The starting design is a nanobody that lays all three CDR loops against a mostly helical face of its target, the diazepam-binding inhibitor from Dothideomycetes. Every structure and outcome here is computed, and none comes from an experiment.

Target: MPSPAFETAWKESQQLDKKPTNDEMLDLYAYGKIAKQEEVKKPGLMDVYGKAKYNHWQKIVENGIHADEAEKKYIDLVSDLKTKYGFNG

Starting nanobody: QVQLVESGGGLVRTGGSLRLSCAASGSASWGYDTKWYRQAPGLQREWIATISSFGTIYYASSVEGRFTGSRENEETVYLYLNNLEPEDTAVYYCEVTHFLYGETYWGQGTQVTVSS

Folding the sequences together gives this model.
Amino acid sequence: MPSPAFETAWKESQQLDKKPTNDEMLDLYAYGKIAKQEEVKKPGLMDVYGKAKYNHWQKIVENGIHADEAEKKYIDLVSDLKTKYGFNG
Amino acid sequence: QVQLVESGGGLVRTGGSLRLSCAASGSASWGYDTKWYRQAPGLQREWIATISSFGTIYYASSVEGRFTGSRENEETVYLYLNNLEPEDTAVYYCEVTHFLYGETYWGQGTQVTVSS
Repeated sequence: MPSPAFETAWKESQQLDKKPTNDEMLDLYAYGKIAKQEEVKKPGLMDVYGKAKYNHWQKIVENGIHADEAEKKYIDLVSDLKTKYGFNG
Repeated sequence: QVQLVESGGGLVRTGGSLRLSCAASGSASWGYDTKWYRQAPGLQREWIATISSFGTIYYASSVEGRFTGSRENEETVYLYLNNLEPEDTAVYYCEVTHFLYGETYWGQGTQVTVSS
């Protein structure tokens, strides 16, 4: 079960004052999936948007990032995004 | 809780135009992917457009060139319906899914009626 700190970061990421970049969004997605121990299914051939999410997640998994480390990276990323973009939660 | 408000439907003559809007408000301030669907009486619901949170817009071949999507802001998207024909008569729905959370929300739909 994810830690209280992760649950806080999960809720706070919803309240950024500006949209993160596509790469930052992909990091949040991938670290979130890994932290929750969820797999990303391979998308259909025509699903370009789903391919970006899947490929990014797969690369991070293949680099050996596991749930505990992904949780920490997610929390740290959200902290950075709050500073960069503002937070009104 | 995502709140969805669809609007802009109405009665229009063949060749006319309408602007539909889909406004999503709720727990998240960013990251909504919006899909537009329509359902004519007696037919299955048909996907017609996707306005992704990455900013890419995709269209079904049945509407490409006539319908144009746009994103006003993180919560609101538009679908411009041009050169409308009676066959475009349907209830138009938006479907909103958050990039991270994956849960899908549907609006109540807005009626578009195209008269000859």

Numbering runs sequentially along each chain, with no antibody scheme. In CDR1, Ser29 hydrogen-bonds to the target backbone, and Trp30 nestles among target Ser13, Leu16, Lys19, Pro20, Met25 and Leu28. CDR2 gathers around target Tyr49, while CDR3 stretches from there across Leu28 and Tyr29 to Trp10.

We begin with Y58D/L100R. Tyr58 in CDR2 grazes target Val48 and Tyr49, and Leu100 in CDR3 rests against target Leu28 and Tyr29. This variant's engagement with the target likely fades sharply relative to the start. No reliable pose emerges, but putting a charge into the hydrophobic site around position 100 could be costly.

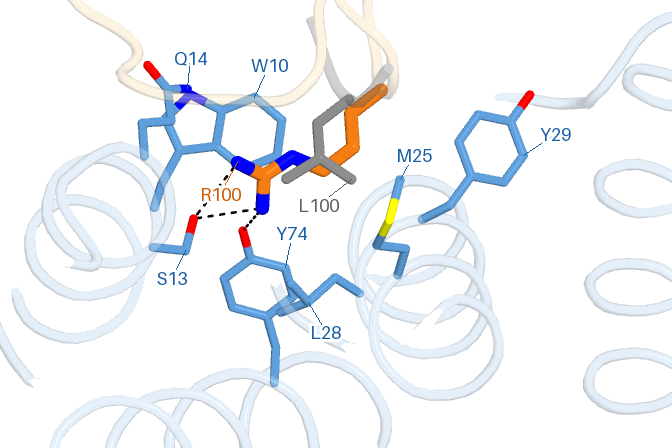
L100R beside target Trp10, Leu28 and Tyr29, with the old side chain gray, the new one orange and target residues blue. In every panel, a dashed line is a polar contact in that particular model; the text follows the consensus of the predictions, so the two can differ.

S27F/L100F changes the same leucine along with CDR1's Ser27, which hydrogen-bonds to target Gln14 and, through its backbone, Gln15. Against the start, the computed outcome is strongly negative for binding. Phe100 reaches additional target residues, Trp10, Gly32 and Tyr74, but Phe27 makes no lasting contact, and binder Tyr101 loses its bond to the Trp10 backbone. The lost hydrogen bonds may outweigh the extra packing.

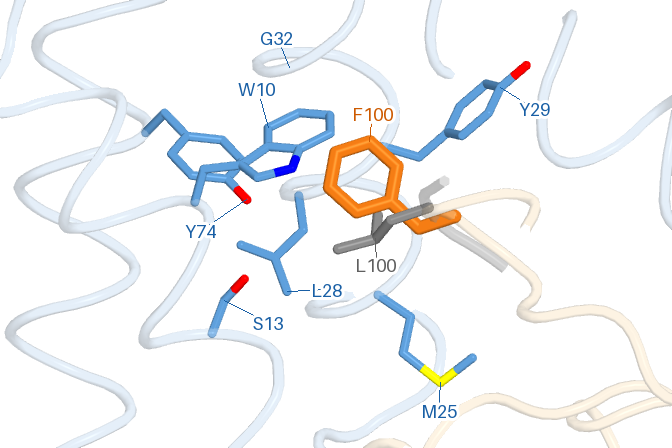
L100F among target Trp10, Leu28, Tyr29, Gly32 and Tyr74.

D33T/S53F/H98P replaces Asp33 in CDR1 and Ser53 in CDR2, both hydrogen-bonded to target Tyr49, plus CDR3's His98, which has no stable partner. The combination greatly weakens predicted affinity. The complex is too uncertain to read, though losing the bonds to Tyr49 or constraining CDR3 with proline could each hurt.

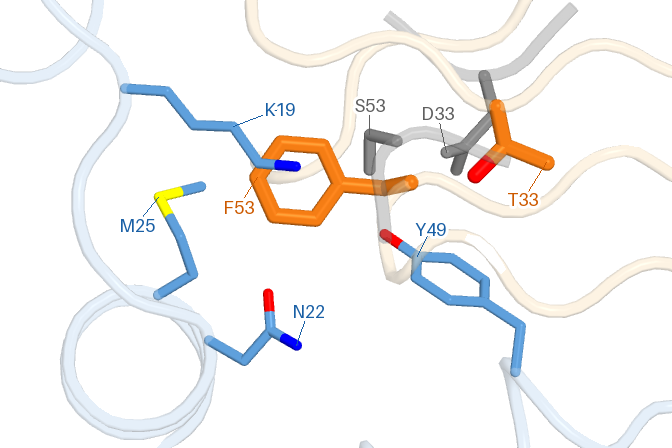
S53F and D33T near target Asn22, Met25 and Tyr49.

S27G/S53F/F99L alters both of those serines and CDR3's Phe99, which spans target Met25, Leu26, Tyr29, Tyr49 and Lys53. As a result, modelled affinity decreases. Gly27 keeps only the backbone bond, Phe53 meets target Met25, and Leu99 no longer reaches Leu26 or Tyr29. Binder Asp33 and Ser52 also let go of Tyr49, suggesting a looser hold around that ring.

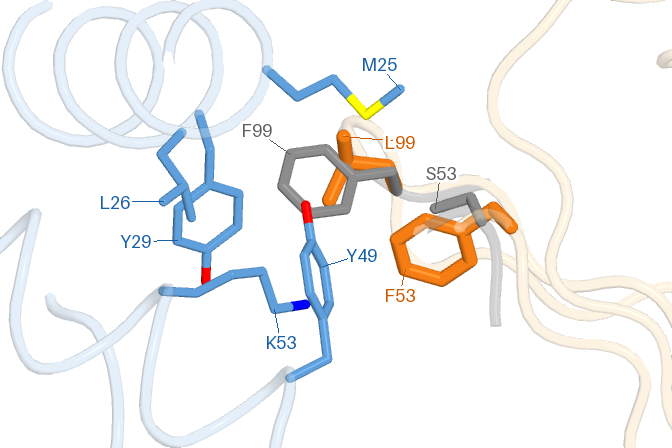
F99L and S53F with target Met25, Leu26, Tyr29, Tyr49 and Lys53.

In S29T/S53F/Y101R, the Ser53 mutation has different company. Binder Ser29 bonds to the backbone of target Gln14 and Leu16, while Tyr101 lies against target Trp10 and Gln14, hydrogen-bonding to both and to Ser13. Put simply, this binder is expected to stick far less tightly. It finds no convincing placement, perhaps because several polar anchors are disturbed at once.

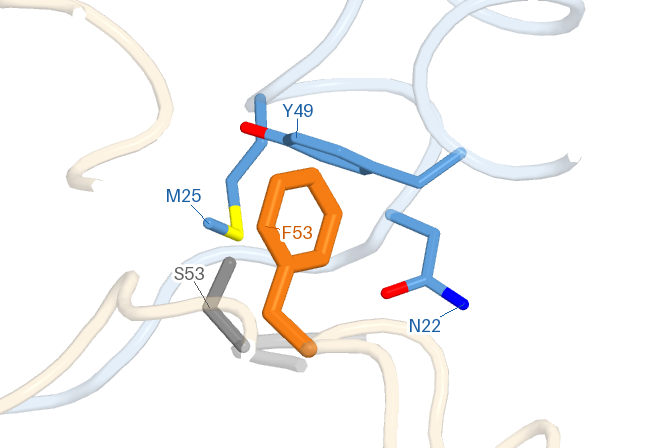
S53F beside target Asn22, Met25 and Tyr49.

S29N/F54N/F99Q puts amides in place of Ser29, Phe99 and CDR2's Phe54, which covers target Asn22, Met25, Leu26 and Tyr49. Engagement likely falls away steeply. There is no dependable structure to inspect, but polar side chains are plausibly poor partners for greasy Met25 and Leu26.

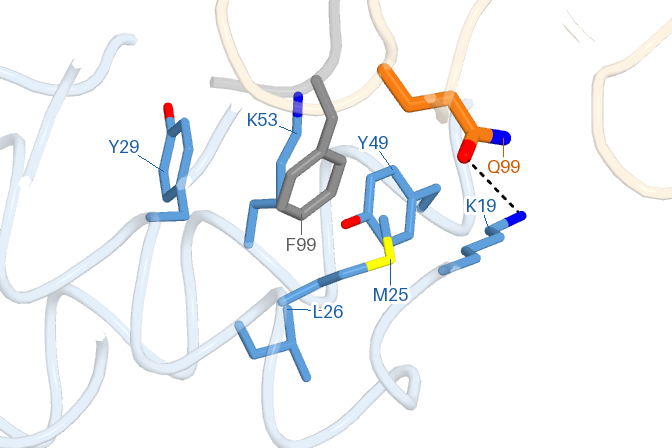
F99Q amid target Met25, Leu26, Tyr29 and Tyr49.

S27R/S52R introduces arginines at Ser27, the partner of target Gln14 and Gln15, and at CDR2's Ser52, which touches target Tyr49. Compared with the start, computed binding comes out much worse. Arg52 stays on Tyr49 and adds a salt bridge to target Asp47, while Arg27 loses the Gln14 bond. These contacts do not explain so large a drop.

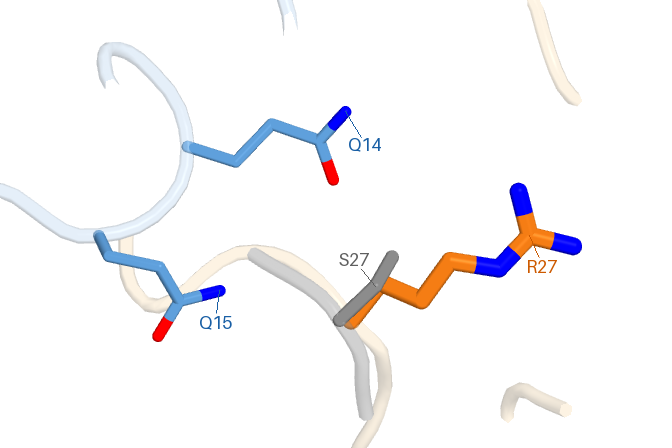
S27R next to target Gln14 and Gln15.

D33T/S53F/Y101R combines mutations of the two residues bonded to target Tyr49 with replacement of the tyrosine lying on target Trp10 and Gln14. This severely weakens predicted affinity. The pose is unresolved, and disruption on both sides of the interface is one possible cause.

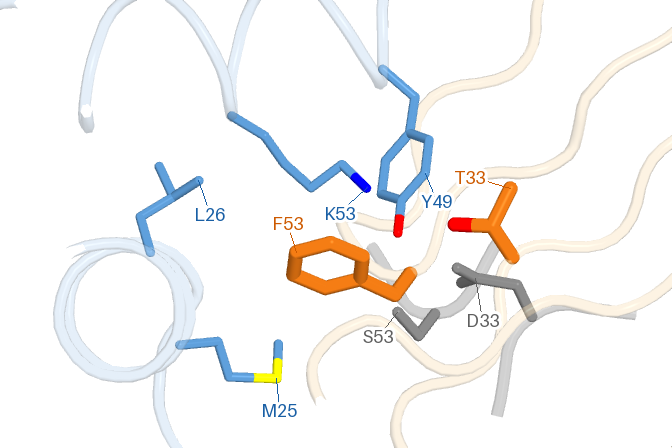
S53F and D33T with target Met25, Leu26, Tyr49 and Lys53.

S27T/W30L stays within CDR1, changing the serine beside target Gln14 and the tryptophan seated between target Leu16, Pro20 and Met25. With these mutations, expected affinity drops a long way. No trustworthy pose results. Leucine probably cannot fill the indole's space, and its side chain cannot bond to the target's Ser13 backbone, although Thr27 may share the blame.

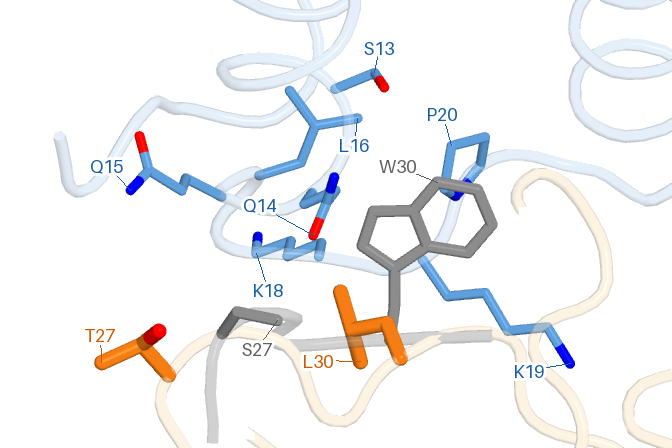
W30L and S27T near target Ser13, Gln14, Leu16, Lys19 and Pro20.

A28T/F99W enlarges CDR1's Ala28, which sits against target Gln14, and Phe99, on the target's Met25 and Tyr49 patch. In short, the binder is predicted to hold on much less tightly. Crowding is a reasonable guess, but the placement is too uncertain to show it.

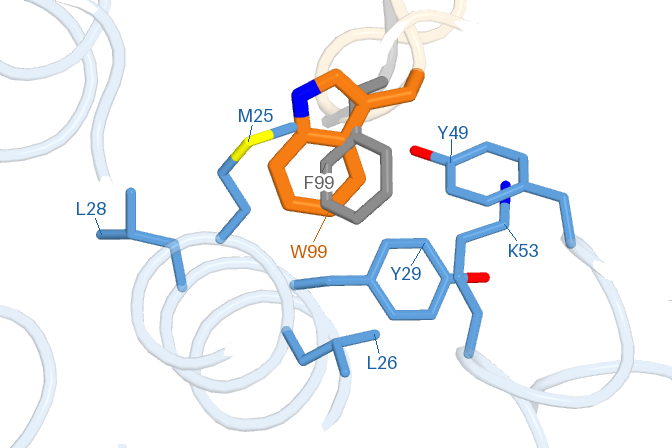
F99W among target Met25, Leu26, Tyr29, Tyr49 and Lys53.

Y58K/F99L shrinks that phenylalanine and replaces the tyrosine brushing target Val48 and Tyr49. The variant's engagement likely fades. Lys58 only skims target Met46, and Leu99 retains just Met25 and Tyr49. Binder Ser27 and Tyr101 lose their bonds to target Gln14 and Trp10 respectively, and Phe54 leaves target Leu26, hinting at a shift across the interface.

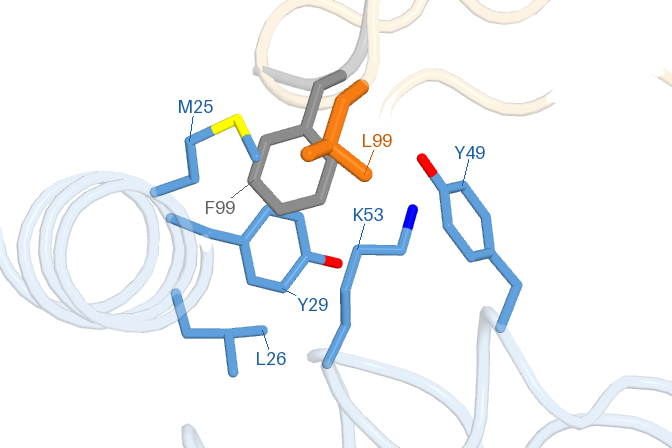
F99L beside target Met25, Leu26, Tyr29, Tyr49 and Lys53.

S27N/L100V revisits the serine bonded to target Gln14 and the leucine on target Leu28 and Tyr29. Against the start, the computed outcome is positive for binding, and this becomes the best design so far. Asn27 keeps only the backbone bond to target Gln15, and Val100 touches only Leu28. Binder Tyr101 settles against target Ser13 but loses its Trp10 bond, and Phe99 leaves target Tyr29. With contacts mostly lost, the gain has no obvious explanation.

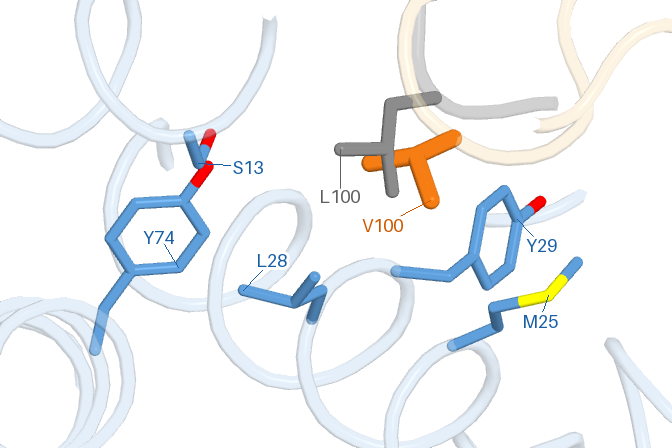
L100V near target Ser13, Leu28 and Tyr29.

On that background, F54L/F99M replaces two rings that share target Met25, Leu26 and Tyr49, with Phe54 also touching Asn22 and Phe99 touching Lys53. The pair improves predicted affinity and is carried forward. Leu54 gives up Met25 but adds a backbone hydrogen bond to Asn22, while Met99 lies on Met25 and Leu26. The binder's framework Glu74 gains a salt bridge to target Lys19, and Val100 reaches target Trp10 and Tyr29, though binder Ser53 loses its Tyr49 bond. Flexible hydrophobic side chains may let the loops seat more comfortably.

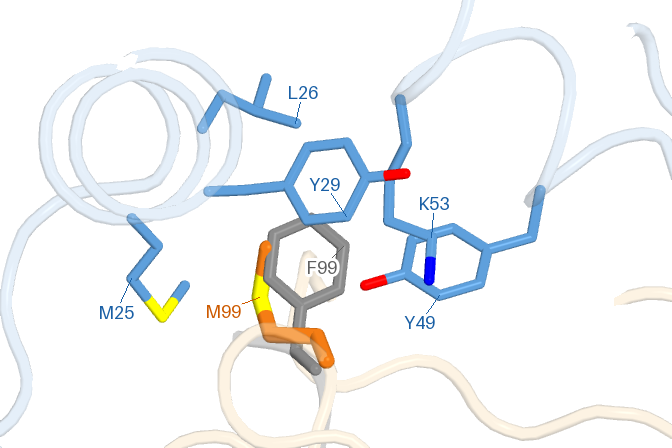
F99M with target Met25, Leu26, Tyr29, Tyr49 and Lys53.

H98Y/V100L/Y101S then reworks CDR3. His98 has no consistent contact, Val100 meets target Trp10, Leu28 and Tyr29, and Tyr101 covers target Trp10 and Gln14 while bonding to Ser13. As a result of these mutations, modelled affinity increases, and all three are kept. Tyr98 now leans on Gln14, Leu100 keeps the valine's partners, and Ser101 hardly reaches Trp10. In CDR2, Leu54 picks up target Met25, Thr56 meets target Val48, and Tyr58 trades target Tyr49 for a hydrogen bond to Asp47. Binder Met99 loses target Leu26. Tyr98 may take over part of the old tyrosine's job, but no mutation can be credited alone.

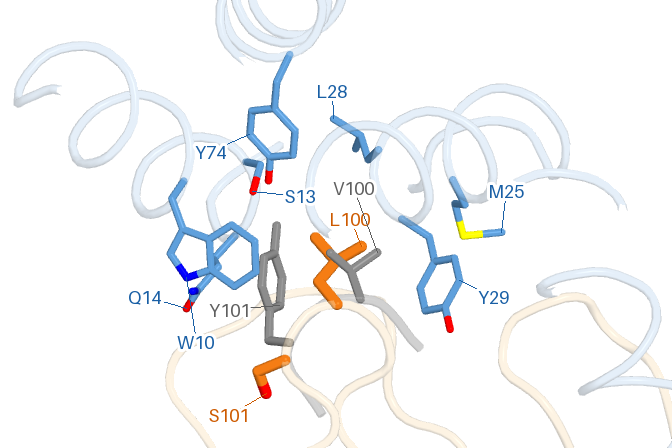
V100L and Y101S beside target Trp10, Ser13, Gln14, Leu28 and Tyr29.

N27V/A28N changes Asn27, whose backbone bonds to target Gln15, and Ala28, against target Gln14. Put simply, this binder is predicted to stick far less tightly than the best design so far. It has no reliable pose; a branched residue followed by a larger neighbour might distort CDR1.

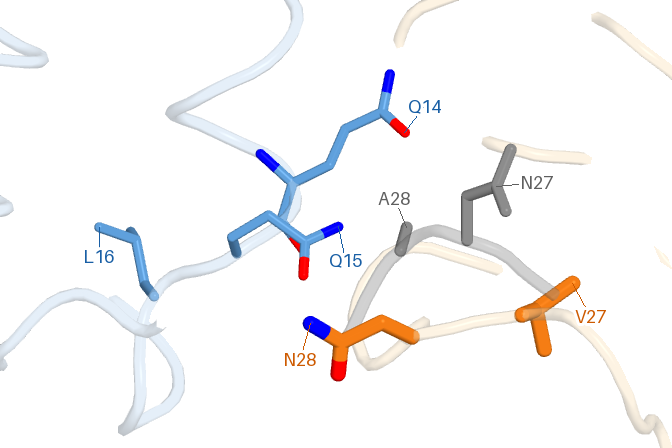
A28N and N27V laid onto the earlier design's pose, near target Gln14, Gln15 and Leu16.

W30M/Y58W/L100W replaces Trp30 in its pocket by target Leu16 and Pro20, Tyr58 on target Asp47 and Val48, and Leu100 on target Trp10, Leu28 and Tyr29. Engagement likely weakens dramatically. The new contacts cannot be assigned, but one pocket may be underfilled and another overfilled.

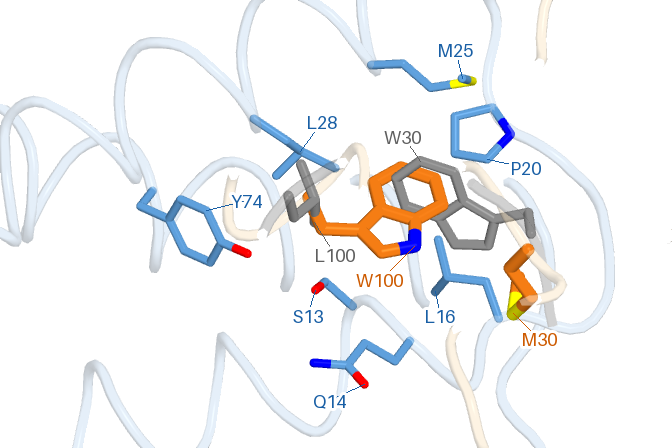
W30M and L100W among target Ser13, Leu16, Pro20, Met25 and Leu28.

The best design overall carries S27N/F54L/H98Y/F99M/Y101S, with position 100 back at leucine. Its predicted binding is far better than the start's, and its interface is modelled with confidence.

Final nanobody: QVQLVESGGGLVRTGGSLRLSCAASGNASWGYDTKWYRQAPGLQREWIATISSLGTIYYASSVEGRFTGSRENEETVYLYLNNLEPEDTAVYYCEVTYMLSGETYWGQGTQVTVSS

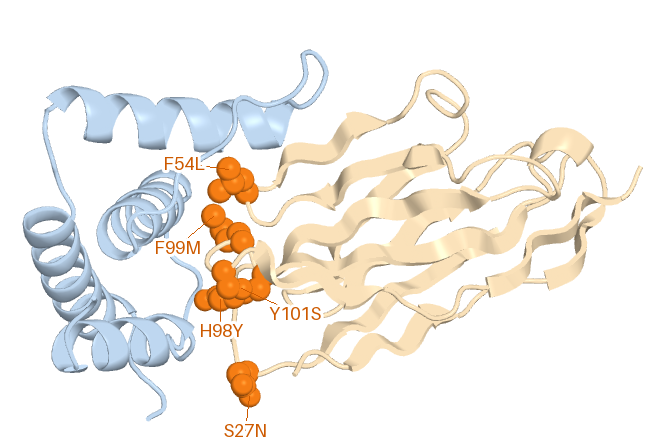
The whole final complex, with the target pale blue, the binder pale orange and side chains that differ from the start as orange spheres.

For this target, the predictions favor a CDR1 that follows the backbone from target Ser13 to Leu16, with small Ala28, hydrogen-bonding Ser29 and Trp30 filling the neighbouring pocket. They favor medium-sized hydrophobic side chains in the middle: binder Leu54 and Met99 together over target Met25 and Leu26, and leucine or valine at 100 against target Trp10, Leu28 and Tyr29. Around these, binder Asp33, Tyr58 and Glu74 provide polar partners for target Tyr49, Asp47 and Lys19 respectively, and a tyrosine at 98 or 101 covers target Gln14.

Because mutations always came in groups, the cautions are less certain position by position. The predictions argue against replacing binder Trp30, enlarging Ala28, putting bulk at 52 or 53, making 54 and 99 polar, or placing a charged or aromatic side chain at 100.